The target is the preprotein translocase subunit YajC from Bacillota.

Target sequence: MQWGPLILLFVLMYFMMIRPQQQQQKKRQEMLNSLKVGDEIVTIGGLHGVIQAVDETNNTIRVKVASNVELTFNRSAVGTVRREK

Starting nanobody, numbered sequentially along the chain: QVQLVESGGGLVQAGGSLRLSCAASGRTDSIGTMGWFRQAPGKEREFVAAIEWDDGYTYYADSVKGRFTISRDNAKNTVYLQMNSLKPEDTAVYYCAASDFVPVYGPKEQYFAYWGQGTQVTVSS

Co-folded model of the target and the binder:
């Protein structure tokens, strides 16, 4: 039974440290994968805009940031997404 | 468009507890994230805690993890901050904040468009 306390320590470490990190990464990826035309976003750098197109091949999005101005960003450049309701 | 009203602030001794409430009114159907920031005299406003409205996912500053708990009541459009094991360093004006957006990498002050007027929390030694 000398292995019981060690096993408990590893289980506690997993639930407190490792699993929350993996769940957070999964959440981020699911949010980025769900981006679609019409979504209102703010980039990590603070630019506001609306997604006009998604390029699945290059993993980029085209974002309208002003009248007649569209910029291309990596999908990962999205910092926040307006909540759908 | 969204109005935030904080309550629950006051004076408490070190080691004590306090519960802050923030009620949202107006166009609350689009709120994606709500949270708390604080500003001590002479310091920059800093993030404390936030909660995502739809799934209840929570974020905490390292300085308050294990002591503060954020929760929400979607029916009342209200967020709560339970502050336990309070220290004199927690003394600040606490601001409720809200955003229509949901963060990908975590909340930052710049993502929040709606702010309350703040409530004073004072922790005496």
């Amino acid at each position: 039974m000398q292995w019981g306390p060690l096993i408990l320590l590893f289980v506690l470490m997993y639930f407190m440290m490792i699993r929350p990190q993996q769940q957070q990464q999964k959440k981020r990826q699911e949010m980025l994968n769900s981006l679609k035309v019409g979504d209102e976003i703010v980039t990590i750098g603070g630019l506001h805009g609306v997604i006009q197109a998604v390029d699945e091949t290059n993993n980029t999005i085209r974002v309208k940031v002003a009248s007649n101005v569209e910029l291309t960003f990596n999908r990962s450049a999205v910092g926040t997404v307006r909540r759908e309701k | 468009q969204v109005q935030l009203v904080e309550s629950g602030g006051g004076l408490v001794q070190a080691g004590g507890s306090l519960r802050l409430s923030c009620a949202a009114s107006g166009r609350t159907d689009s709120i994606g994230t709500m949270g708390w920031f604080r500003q001590a005299p002479g310091k920059e406003r800093e993030f404390v805690a936030a909660i995502e409205w739809d799934d209840g996912y929570t974020y905490y500053a390292d300085s308050v993890k294990g002591r503060f708990t954020i929760s929400r009541d979607n029916a009342k459009n209200t967020v709560y901050l339970q502050m336990n094991s309070l220290k004199p360093e927690d003394t600040a004006v606490y601001y409720c904040a809200a955003s229509d957006f949901v963060p990908v990498y975590g909340p930052k002050e710049q993502y929040f468009a709606y702010w309350g007027q703040g409530t004073q929390v004072t922790v005496s030694s």

All structures and outcomes here are computed, with each predicted complex scored at its interface, and none is measured.

## Step 1

D100P/P103Q, in the binder's CDR3, is inferior by the score to the starting design, which remains the reference. Proline keeps the backbone hydrogen bond to target R83 but cannot replace aspartate's salt bridge to target R82. Binder E52 also loses its bridge to target K27, while position 103 stays peripheral. The lost charge pairs may outweigh a little new packing nearby, though the two changes are not separated.

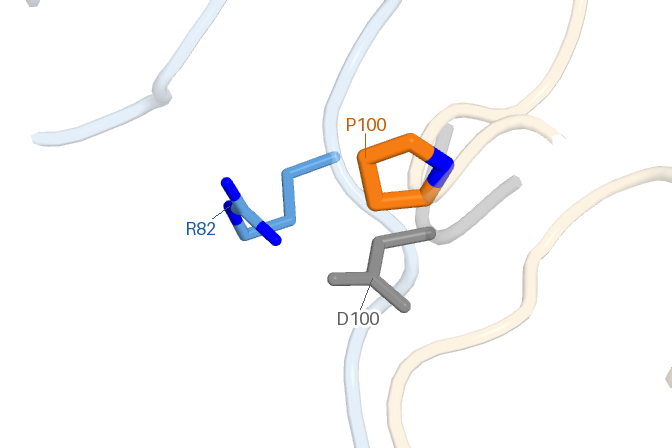
D100P beside target R82, with the old side chain gray, the new one orange and target residues blue. These views use one predicted model apiece and draw its polar contacts as dashes; the text counts only contacts that most of the models share.

## Step 2

T33I, in CDR1, is expected to enhance affinity and becomes the reference. Neither side chain holds a steady contact with the target, but binder D29 gains packing and a salt bridge with target K85. The effect looks indirect, perhaps through isoleucine settling the loop.

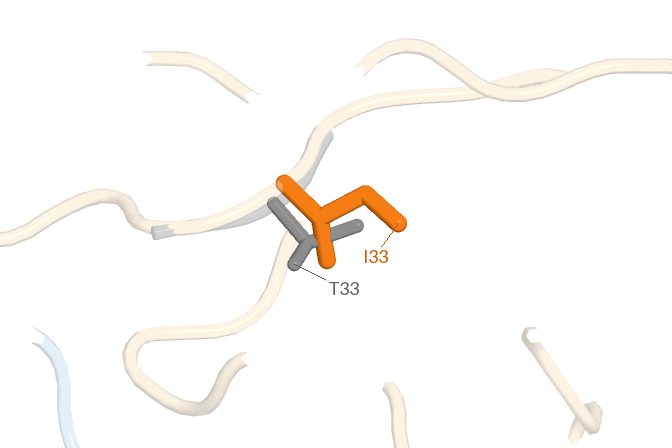
T33I, with no target residue near enough to draw.

## Step 3

F101Y/V102M is expected to reduce affinity. Binder F101 lies against target E40, I41, V42, T80, V81 and R82, and tyrosine keeps all but E40. At binder position 102, methionine trades packing on target M31 for R83 and retains the backbone hydrogen bond to V81. Either change could be responsible, and a new salt bridge from binder D55 to target K27 does not compensate.

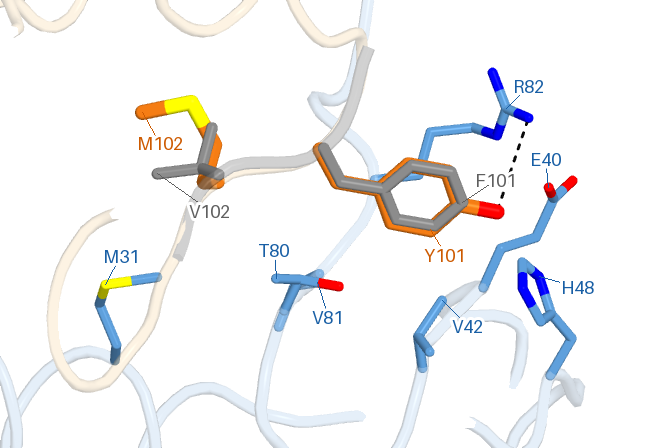
F101Y/V102M with target M31, E40, V42 and T80 to R82.

## Step 4

By the score, F101Y/Y111D is far inferior. Both CDR3 positions pack against target T80 in the reference, and the variant has no reliable predicted placement. Making two neighbors of T80 more polar at once may be too disruptive.

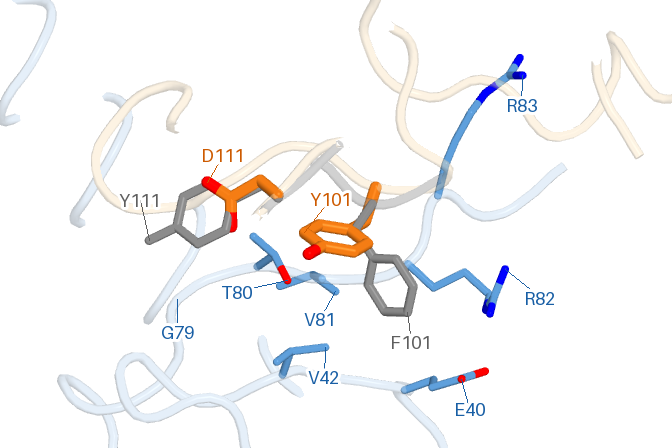
F101Y/Y111D laid onto the reference pose, with target E40, V42 and G79 to R83.

## Step 5

P103T/Y105V is expected to reduce affinity sharply. Binder Y105 normally rests against target R28 and I44 and hydrogen-bonds to the S76 backbone. Valine lacks both the reach and the hydroxyl, and removing proline may loosen CDR3. The binding mode becomes uncertain, so these explanations remain tentative.

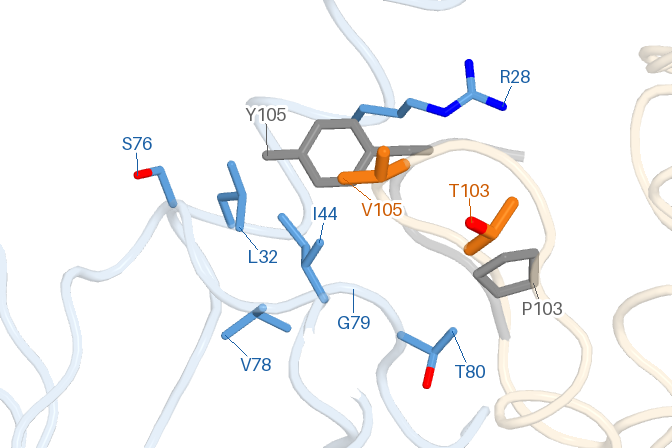
P103T/Y105V with target R28, L32, I44, S76 and V78 to T80.

## Step 6

V102M alone is inferior by the score. As in step 3, the side chain leaves target M31 for R83, the V81 backbone bond survives, and binder D55 pairs with target K27. In this setting, valine's compact hydrophobic contact seems the more valuable. This change could account for step 3 without any harm from F101Y.

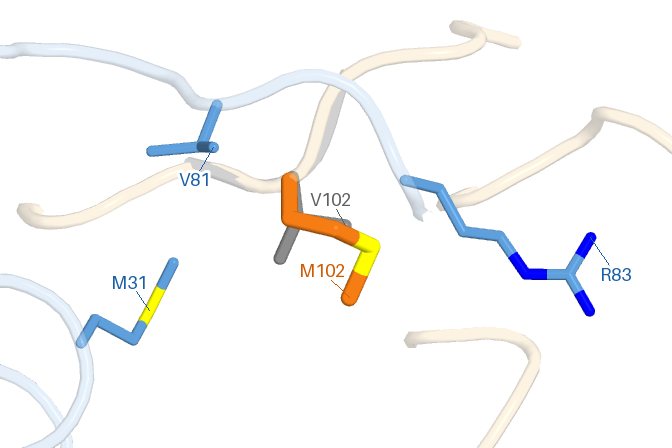
V102M with target M31, V81 and R83.

## Step 7

V102M/Y111D is superior by the score, and both changes join T33I in the reference. Methionine again moves from target M31 to R83, while aspartate packs on target T80 as tyrosine did. Comparison with step 6 credits Y111D, at least when M102 is present. The contacts do not explain the gain, although negative charge may suit this basic surface. Given step 4, the benefit appears to depend on the residues at binder positions 101 and 102.

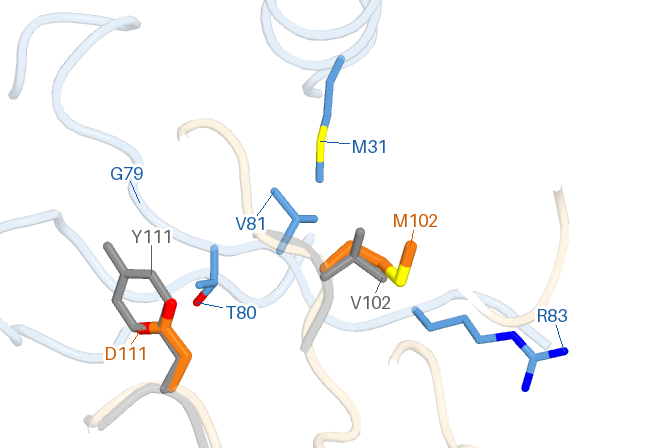
V102M/Y111D with target M31, G79, T80, V81 and R83.

## Step 8

A large reduction in affinity is expected from P103Y/V104H. Binder V104 fits against target L32, V78 and G79 and shares a backbone hydrogen bond with G79, whereas P103 only grazes the surface. The variant cannot be placed with confidence. Two bulky rings may crowd this stretch, with histidine also too polar for valine's site.

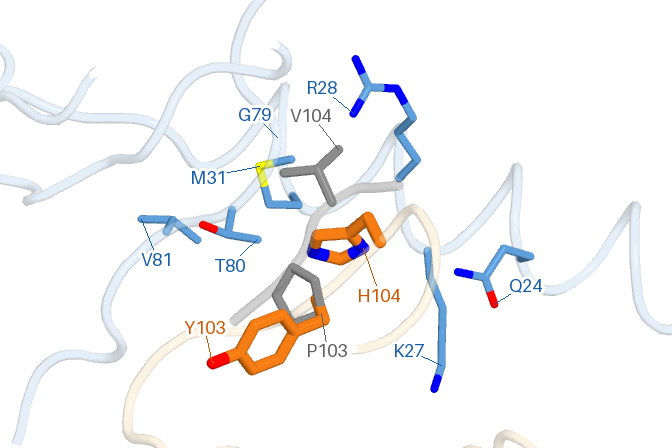
P103Y/V104H with target Q24, K27, R28, M31 and G79 to V81.

## Step 9

R27P/S30T, in CDR1, is about level by the score and is not kept. Proline removes the binder's positive charge near target K85, and threonine only brushes target R83. Relieving that repulsion brings no net gain in this pair.

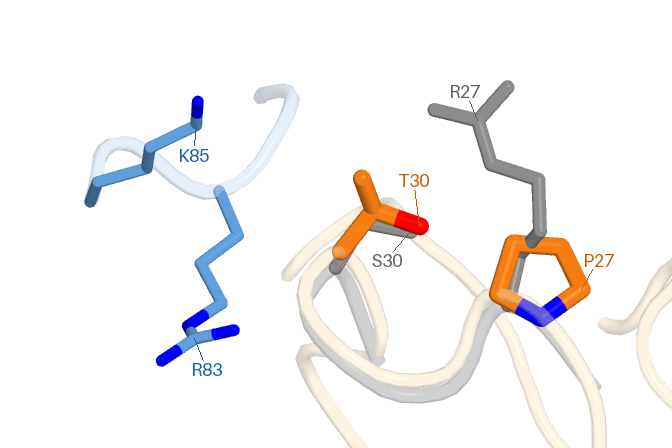
R27P/S30T with target R83 and K85.

## Step 10

I31L/D54N is far inferior by the score. Binder I31 in CDR1 loses its backbone hydrogen bond to target R83, and neutralizing D54 in CDR2 removes packing and a salt bridge with the same arginine. Binder D29, D100 and M102 lose their R83 contacts too. A network spanning all three CDRs seems to unravel, though either change could be the trigger.

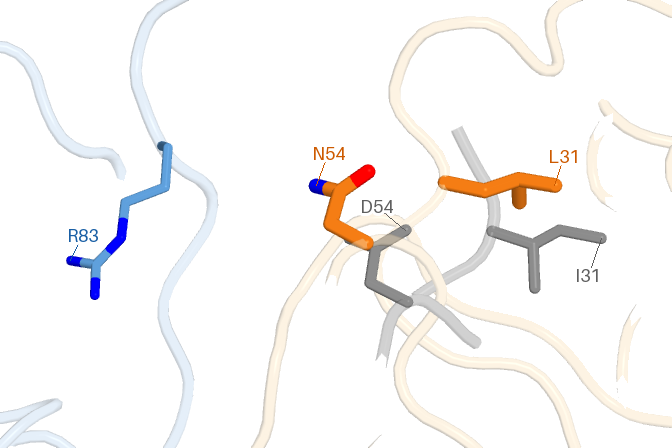
I31L/D54N with target R83.

## Step 11

Y57V, in CDR2, is expected to reduce affinity. Tyrosine packs against target K27, which the shorter valine hardly reaches. A broad ring probably covers the lysine's long carbon chain better.

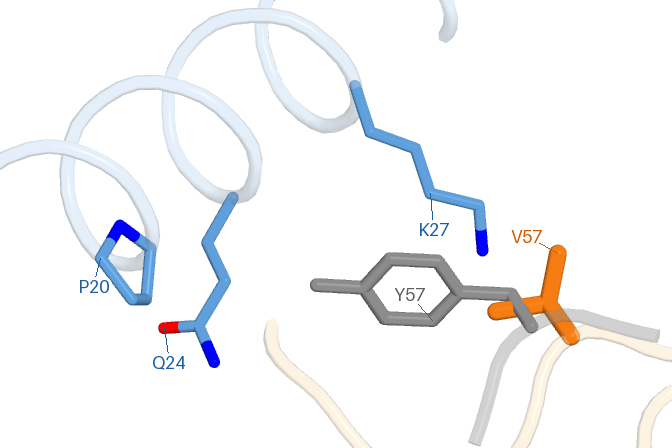
Y57V with target P20, Q24 and K27.

## Step 12

The CDR1 change G32E is inferior by the score. Glutamate comes near target K85 without forming a salt bridge. Meanwhile, binder D29 loses its own bridge to K85, and both D29 and I31 lose backbone hydrogen bonds to target R83. Glycine may permit the loop shape that these bonds need.

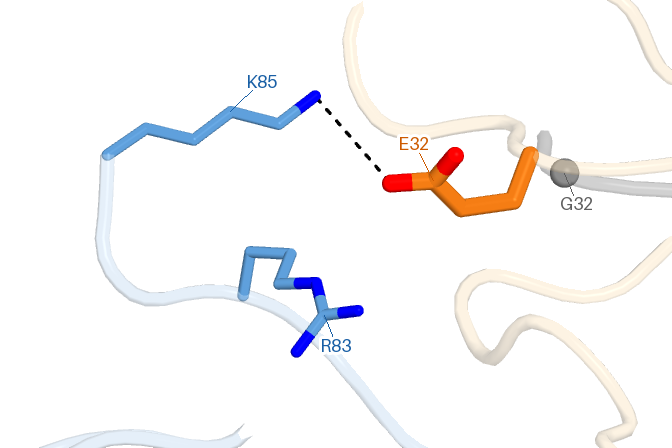
G32E with target R83 and K85.

## Step 13

Reduced affinity is expected for Y57D. Aspartate forms a salt bridge with target K27 but gives up the ring's packing. Together with step 11, this suggests that covering the lysine matters more than adding a charge partner, perhaps because binder E52 already supplies one.

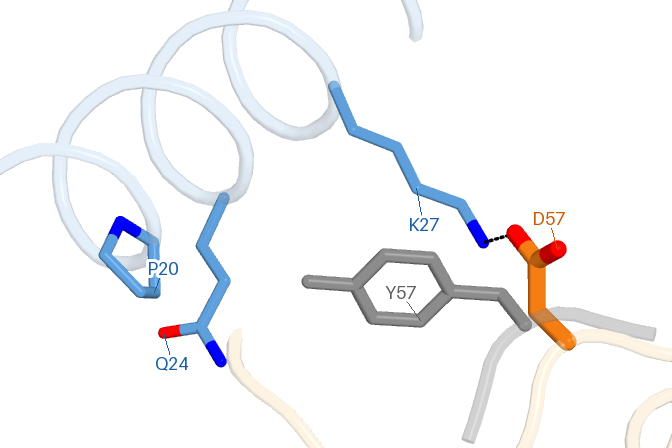
Y57D with target P20, Q24 and K27.

## Step 14

S30G is expected to leave affinity essentially unchanged and is not carried forward. Serine and glycine both merely skim target R83 and K85. As in step 9, this CDR1 position appears to tolerate different small residues.

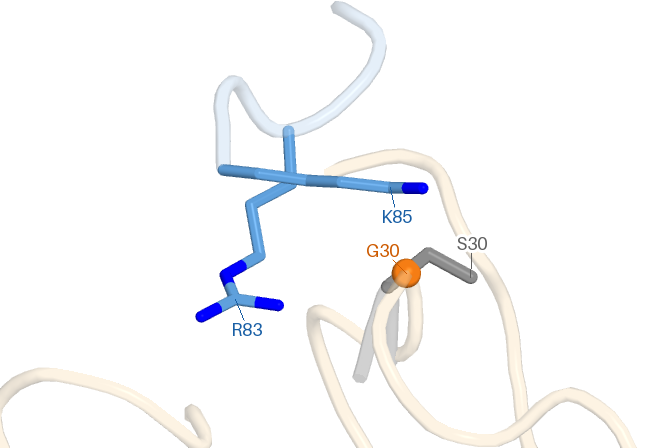
S30G with target R83 and K85.

## Step 15

F101L roughly ties by the score, so the reference keeps phenylalanine. Leucine still packs on target V42, T80 and R82 but loses E40, I41 and V81. Binder D100 gains packing on target R82, while binder D54 loses it on R83. A smaller hydrophobic group apparently covers enough of this site.

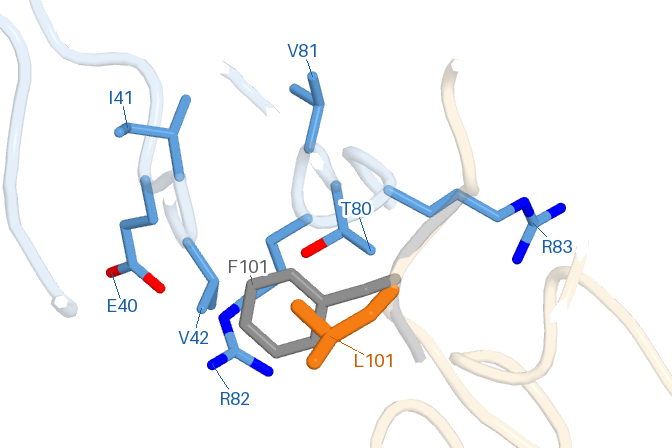
F101L with target E40 to V42 and T80 to R83.

## Step 16

M102W/Y105S is expected to reduce affinity greatly, and no dependable binding mode emerges. Tryptophan adds bulk where the binder backbone pairs with target V81, and serine is probably too short to replace tyrosine against target R28, I44 and S76. Their separate effects are unknown.

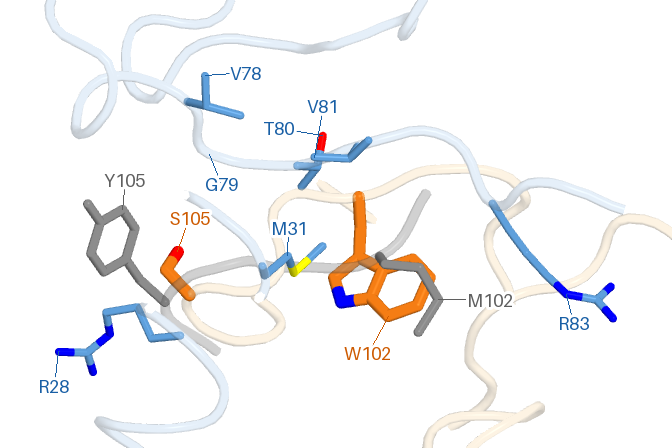
M102W/Y105S laid onto the reference pose, with target R28, M31, V78 to V81 and R83.

## Step 17

Y59M, in CDR2, proves inferior by the score. Tyrosine touches target K27 only lightly, and methionine makes no lasting contact. So small a difference hardly explains the result, though the ring may help support neighboring binder residues.

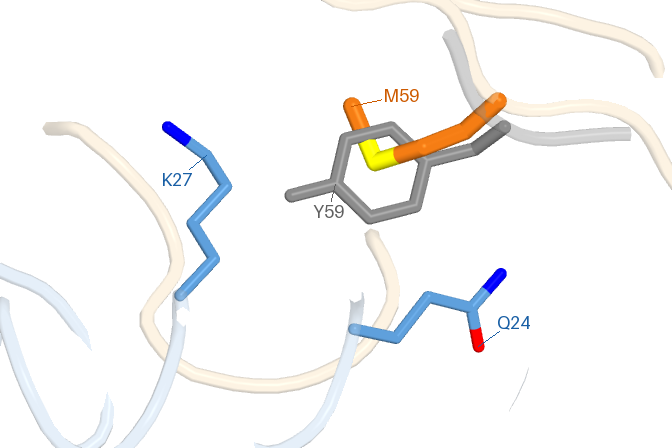
Y59M with target Q24 and K27.

## Step 18

For M102I, the expectation is a steep reduction in affinity. Isoleucine keeps the backbone bond to target V81 and the packing on R83, and even restores contact with M31. These contacts do not explain the loss. Branching alone is an unconvincing cause, since valine outperformed methionine in step 6.

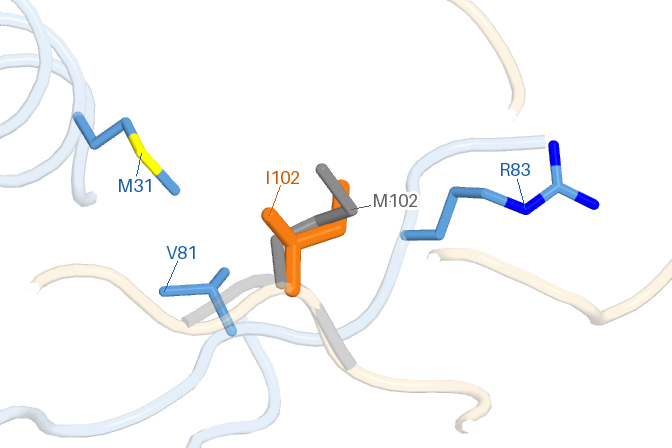
M102I with target M31, V81 and R83.

## Step 19

G32W/Y105M is far inferior by the score, and its position on the target is unresolved. Tryptophan replaces the CDR1 glycine beside target R83, and methionine cannot supply tyrosine's hydrogen bond to target S76. Either could be damaging, in line with steps 5, 12 and 16.

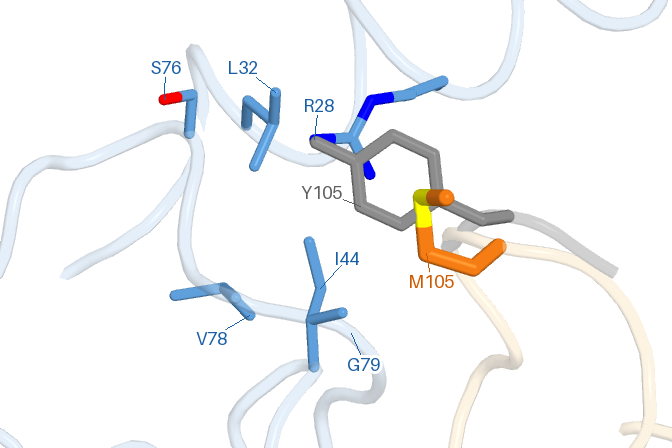
Y105M with target R28, L32, I44, S76, V78 and G79.

## Final design

The best design is the step 7 reference, T33I/V102M/Y111D. It is far superior to the start by the score, and its interface is predicted with confidence.

Final sequence: QVQLVESGGGLVQAGGSLRLSCAASGRTDSIGIMGWFRQAPGKEREFVAAIEWDDGYTYYADSVKGRFTISRDNAKNTVYLQMNSLKPEDTAVYYCAASDFMPVYGPKEQDFAYWGQGTQVTVSS

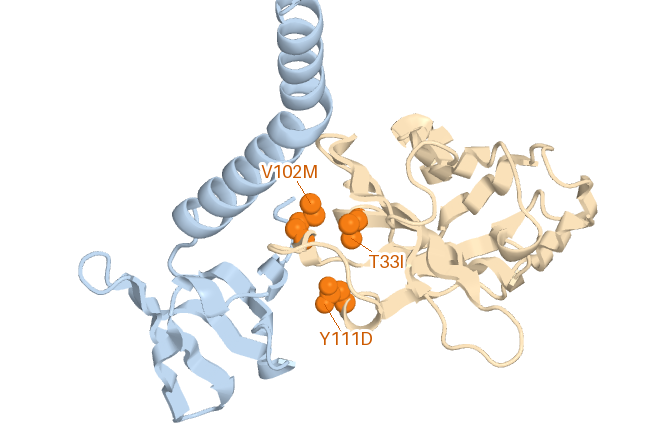
The final complex, with the target pale blue, the binder pale orange and the changed side chains as orange spheres.

## What the target wants

The predictions favor a CDR3 that lies along target G79 to R83, with backbone hydrogen bonds from binder positions 100, 102 and 104. Position 101 suits a hydrophobic residue, either phenylalanine or leucine, over target V42, T80 and R82. The best design keeps a compact valine at 104 and tyrosine at 105 for the target's R28, I44 and S76 site. Every variant replacing either one fares far worse, although each also carries a second change.

Acidic binder residues meet the target's basic ones: D100 with R82, D54 with R83, D29 with K85, and E52 and D55 with K27. Around target R83, the predictions favor an intact CDR1 with I31 and G32, and with isoleucine at 33. Near target K27, they favor tyrosines at binder positions 57 and 59. Methionine at 102 is favored only together with aspartate at 111, while position 30 is permissive.

The changes to avoid are those that disturb the network around target R83, remove the CDR2 rings, enlarge binder G32 or put isoleucine at 102. Added contacts are no guarantee, since both a new salt bridge and restored packing can accompany lower predicted affinity.